# Side-chain changes at a nanobody interface with a T9SS domain protein

The target was a T9SS C-terminal target domain-containing protein from Ignavibacteria, possibly a single domain of it: MQFEFALEQNYPNPFNPVTTINFTLPNVGTTHELSQQAKLTVYNLLGQEVRTLVNEAKPAGSYQIQFDASDLPSGIYFYSLTYGNHIQTRKLALLK

The starting binder was a nanobody (VHH): EVQLQASGGGFVQPGGSLRLSCAASGSTSGVDLIGWFRQAPGKEREFVSAIDTDESGTSYYADSVKGRFTISRDNSKNTVYLQMNSLRAEDTATYYCAPIYIEGFPHRPIYWGQGTQVTVSS

Numbering is sequential along each chain and follows no antibody scheme. The site combined a strand surface, carrying target Y43, I76, F78, I87, T89, R90 and K91, with a loop presenting target L45, L46 and G47. The binder's framework residues F37, F47 and W112 met the loop leucines, CDR3 lay across target Y43 and F78, and CDR2 supplied a salt bridge to target K91.

All structures and outcomes here were computed, and none was confirmed by experiment. Each variant was built on and compared with the parent sequence, meaning the best design up to that point.

## Variant 1: I102M + P106I

In CDR3, I102 rested against target F78 and T89, and P106 against target Y43. With both replaced, the modelled interface held about level, and the parent sequence was kept.

M102 additionally reached target R90 and I106 reached target I87, but binder F105 lost its backbone hydrogen bond to target T89. The extra packing and the lost bond may have offset each other.

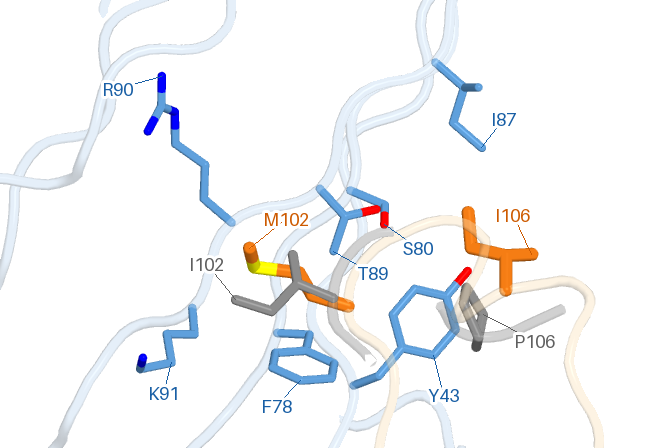
I102M + P106I near target Y43, F78, I87, T89 and R90, with old side chains gray, new ones orange and target residues blue. Each close-up shows one of several predicted models, with close polar atoms joined by dashes; the text goes by what most predictions agree on, which may be fewer bonds.

## Variant 2: L33Y + P106E

L33 in CDR1 lay against target F78 and K91, while P106 met the ring of target Y43. This variant underperformed badly in silico.

No reliable binding pose emerged, so there were no new contacts to interpret. Tyrosine may have been too bulky, or glutamate a poor substitute for a nonpolar ring, but the two effects could not be separated.

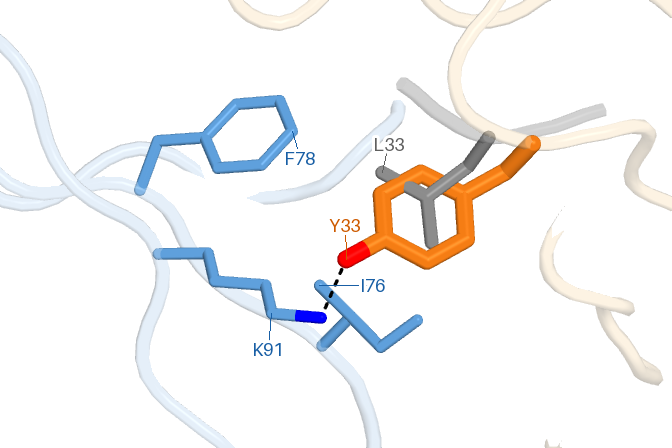
L33Y beside target I76, F78 and K91.

## Variant 3: I102V + F105K

I102 touched target F78 and T89, and the ring of nearby F105 spanned target Y43, L45, G47 and F78. The modelled interface deteriorated.

V102 kept both partners and added target R90, whereas K105 only grazed target I87, and binder L33 came away from target F78. Trading a broad aromatic face for a flexible, charged chain was probably the main cost.

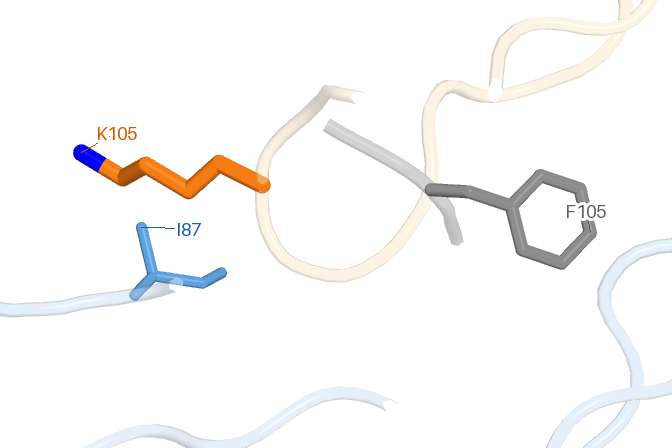
F105K near target I87, with the old binder superimposed on the new pose.

## Variant 4: I100L + H107N

Within CDR3, I100 bridged target L45 and F78, while H107 merely brushed target I87. The variant outperformed the parent sequence in silico, and both changes were carried forward.

L100 now contacted only target L45, and N107 remained as peripheral as the histidine had been. The contacts did not explain the gain, and neither change could be credited alone.

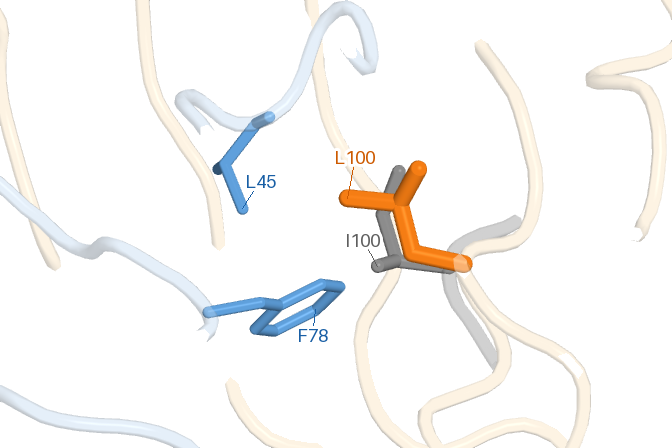
I100L alongside target L45 and F78.

## Variant 5: F105K + P106W

In the new parent sequence, F105 covered target Y43, G47 and F78 and hydrogen-bonded through its backbone to target T89. P106 also leaned on target Y43. Changing both made the modelled interface deteriorate sharply.

The binder could not be placed with confidence. Lysine again removed the aromatic surface at 105, and losing the adjacent proline may also have loosened the loop.

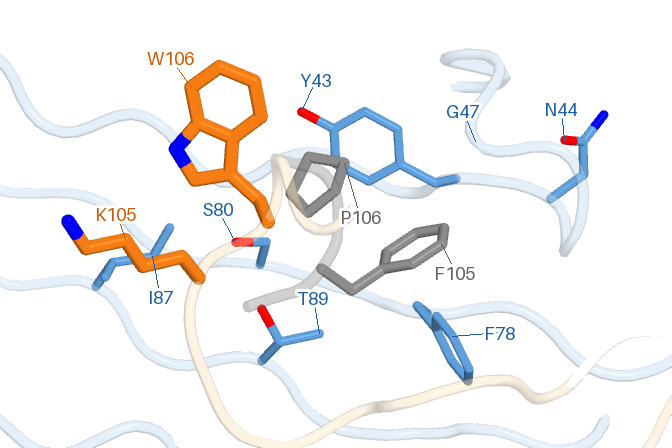
F105K + P106W near target Y43, G47, F78 and T89, with the variant superimposed on the earlier design's pose.

## Variant 6: I102L + F105W

I102 and F105 shared target F78, with the isoleucine also against target T89 and the phenylalanine over target Y43 and G47. Here the modelled interface improved, and the variant became the parent sequence.

L102 added target R90. W105 retained the old contacts, including the backbone hydrogen bond, and also packed against target L45 and T89, although binder L33 lost touch with target K91. The larger indole plausibly covered this patch more fully, but the leucine may have contributed too.

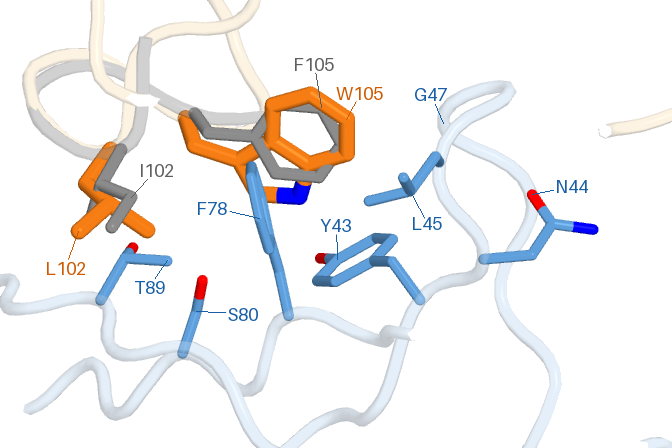
I102L + F105W among target Y43, L45, G47, F78 and T89.

## Variant 7: D52E + P106G

D52 in CDR2 formed the salt bridge to target K91, and P106 still sat on target Y43. In silico, the pair underperformed by a wide margin.

The prediction settled on no dependable pose. Glutamate preserved the charge, whereas glycine removed both a packing surface and a backbone restraint, making P106G the likelier cause on chemical grounds.

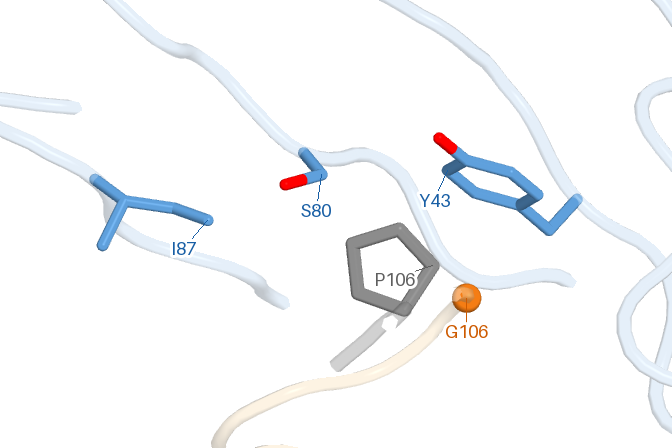
P106G near target Y43, S80 and I87.

## Variant 8: L33D + P106G

L33 now lay against target L45 and F78, with P106 against target Y43. A severe deterioration of the modelled interface followed these changes.

Again the pose was uncertain. Glycine at 106 was common to this variant and the previous one, consistent with a need for packing or stiffness there, although a carboxylate at 33 could have been costly in its own right.

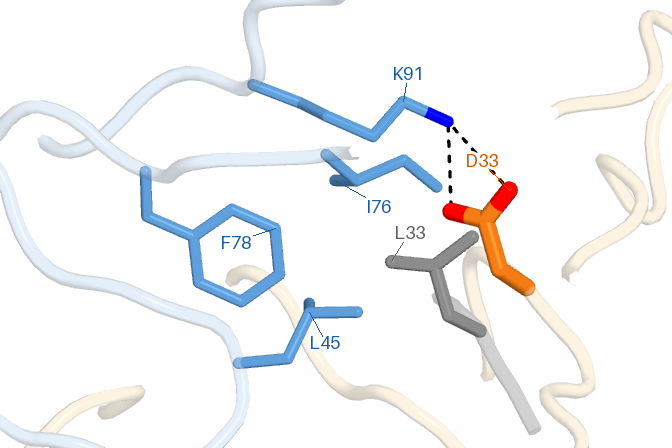
L33D beside target L45, I76, F78 and K91.

## Variant 9: L100E + L102F

Of these two CDR3 leucines, L100 touched target L45, and L102 touched target F78, T89 and R90. The variant heavily underperformed the parent sequence in silico.

E100 lay against target L45 and F78, nonpolar neighbours that probably could not compensate for stripping water from its charge. F102 kept target F78 but exchanged T89 and R90 for K91, suggesting that the ring did not fit where the leucine had.

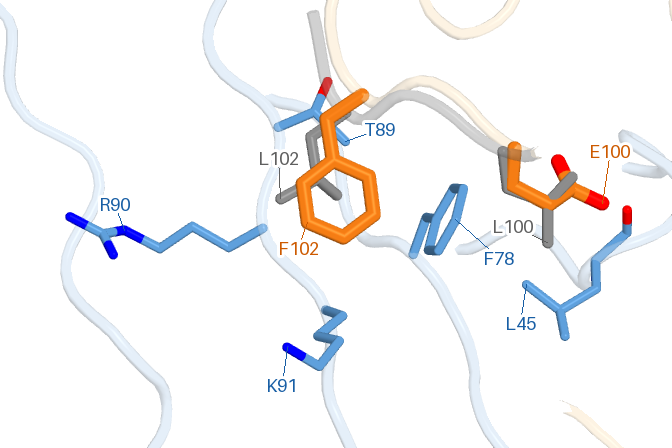
L100E + L102F with target L45, F78, T89, R90 and K91.

## Variant 10: D52F + W105M

D52 paired with target K91, while W105 stretched from the target's L45 loop across to T89. The modelled interface deteriorated drastically.

No trustworthy pose remained. Phenylalanine could not form the salt bridge, and methionine lacked the flat, rigid face of the indole, so either loss might have been responsible.

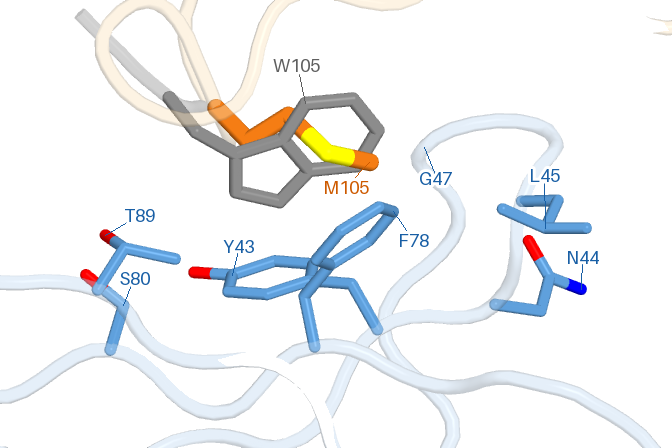
W105M among target Y43, L45, G47, F78 and T89.

## Variant 11: A50I + L100V

A50 in CDR2 only just reached target L45, against which L100 was packed. This combination underperformed markedly in silico.

I50 made fuller contact with target L45, but V100 left it for target F78, and binder R45 and I110 both lost target L46. Adding bulk at one position while shortening the other may have shifted how the target loop sat against the binder.

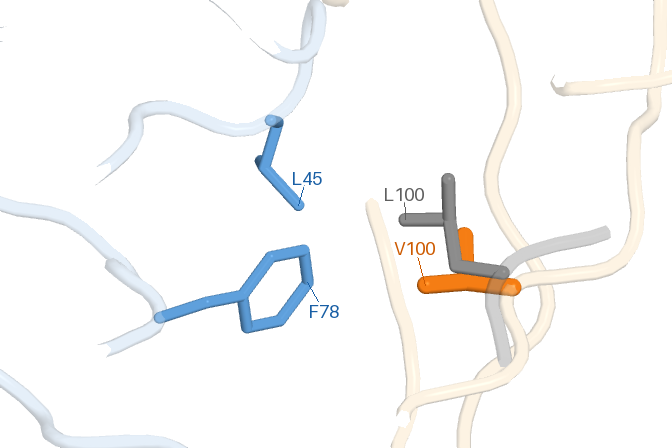
L100V next to target L45 and F78.

## Variant 12: D52H + L100F

D52 supplied the countercharge for target K91, and L100 a nonpolar contact for target L45. With rings at both positions, the modelled interface deteriorated greatly.

The binder's placement was too uncertain to read. As in variant 10, the acid at 52 was gone, which offered one explanation; crowding by F100 was another.

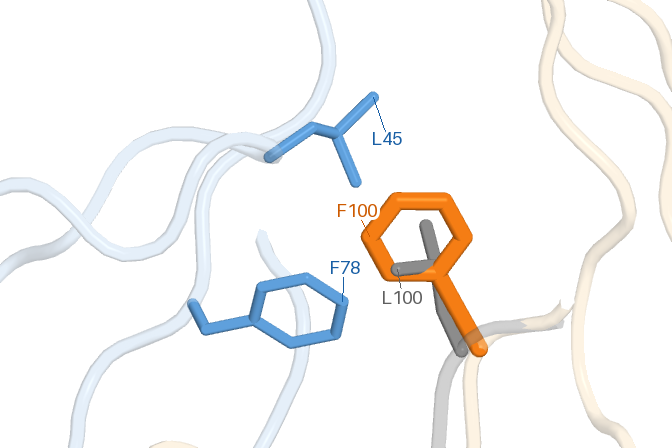
L100F next to target L45 and F78.

## Variant 13: L33I + L102F

L33 contacted target L45 and F78, and L102 lay along target F78, T89 and R90. The result was a large underperformance in silico.

I33 traded target L45 for K91, F102 traded target R90 for K91, and binder W105 lost its backbone hydrogen bond to target T89. Both positions stayed hydrophobic, so shape was the likely problem, perhaps with the new ring nudging CDR3 off the strand.

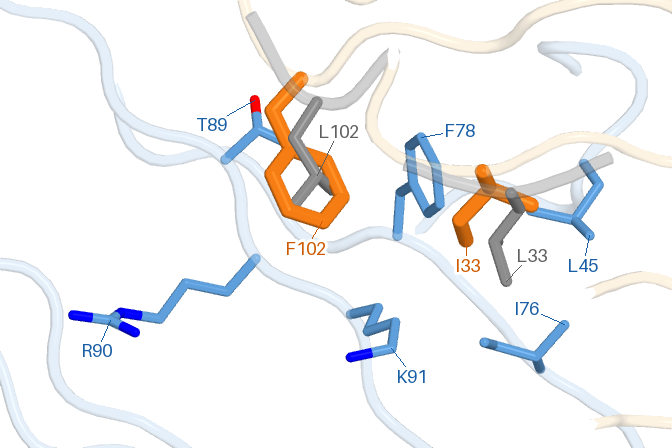
L33I + L102F with target L45, F78, T89, R90 and K91.

## Variant 14: L33D + L100F

Both leucines touched target L45, and L33 also met target F78. On replacing them, the modelled interface deteriorated steeply.

Yet D33 formed a salt bridge with target K91 and touched I76, F100 contacted target L45 and F78, and binder Y60 gained target A93. These contacts did not account for the decline. Placing a second acid near binder D52, or accommodating the larger ring, may have carried a hidden cost.

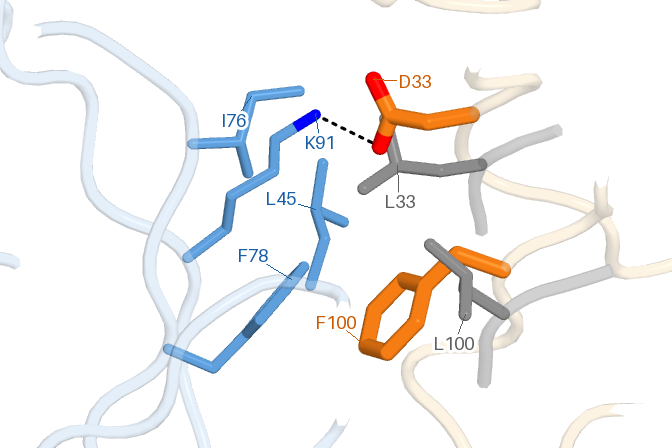
L33D + L100F with target L45, I76, F78 and K91.

## Variant 15: L33V + D52E

L33 sat against target L45 and F78, and D52 was salt-bridged to target K91. This variant outperformed the parent sequence in silico and replaced it.

The smaller V33 kept only target F78. E52 preserved the salt bridge while also packing against target I76 and K91, and framework Y60 gained target G75 and A93. Glutamate's extra methylene plausibly added nonpolar contact, perhaps in room left by the valine. Its acceptance here also pointed toward the glycine as the trouble in variant 7, though position 33 differed between the two.

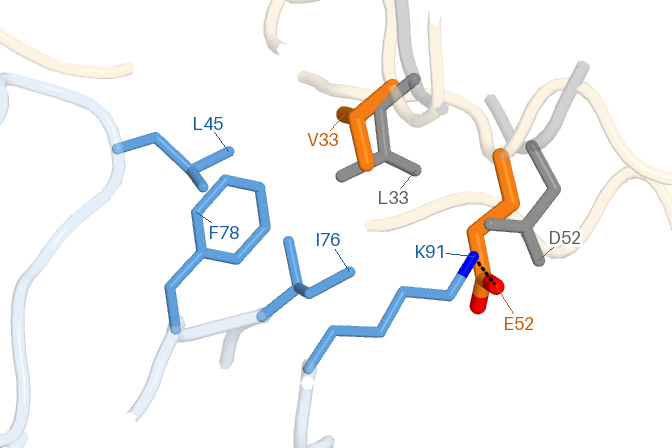
L33V + D52E with target L45, I76, F78 and K91.

## Variant 16: Y101F + L102F

Y101 in CDR3 made only glancing contact with target F78, while L102 engaged target F78, T89 and R90. The modelled interface deteriorated severely, leaving the parent sequence in place.

F101 had no consistent partner, and F102 touched target F78 and K91. Binder V33 lost target F78, and binder E52 lost target I76. Every variant with F102 had brought it against target K91 and fared much worse, which implicated the ring, although it was never tested alone.

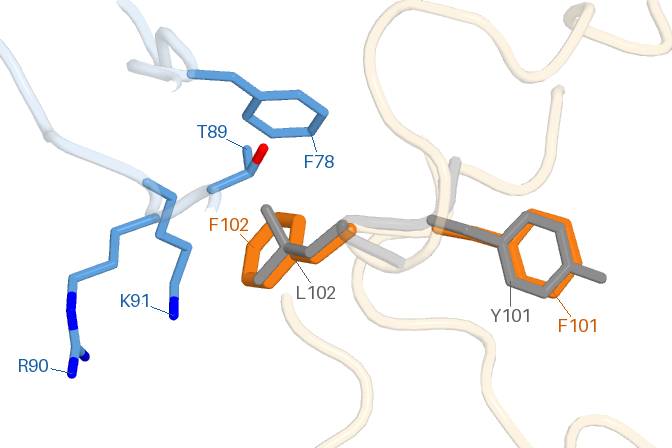
Y101F + L102F near target F78, T89, R90 and K91.

## The final design

The best design was variant 15, carrying L33V + D52E + I100L + I102L + F105W + H107N relative to the start. It far outperformed the starting nanobody in silico, and its interface was predicted with confidence.

Its sequence was: EVQLQASGGGFVQPGGSLRLSCAASGSTSGVDVIGWFRQAPGKEREFVSAIETDESGTSYYADSVKGRFTISRDNSKNTVYLQMNSLRAEDTATYYCAPLYLEGWPNRPIYWGQGTQVTVSS

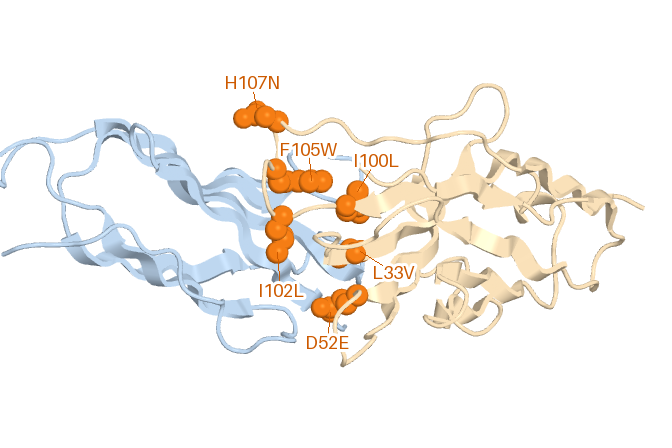
The whole final complex, with the target pale blue, the binder pale orange and side chains that differ from the start as orange spheres.

## What this target wants from a binder

The predictions favored closely fitted hydrophobic cover over target Y43, L45 and F78. In the binder's CDR3, that meant a large aromatic at 105, with tryptophan in the best design and its backbone bonded to target T89, supported by leucines at 100 and 102. Proline at 106 suited target Y43, and isoleucine was tolerated there in one pairing.

Beside this patch, they favored an acid at binder 52 facing target K91, best as glutamate combined with a small, nonpolar valine at 33. Binder F37, R45, F47, I110 and W112 enclosed the target's L45 and L46, while binder Y60 covered target G75, I76 and A93; none of these binder positions was varied.

Because changes came in pairs, the things to avoid remained inferences: charge at binder 33, 100 or 105, aromatic bulk at 33, 100 or 102, glycine at 106, and loss of the acid at 52. Even modest hydrophobic swaps such as A50I + L100V were disfavored, so side-chain shape appeared to matter more in the predictions than simply adding contacts.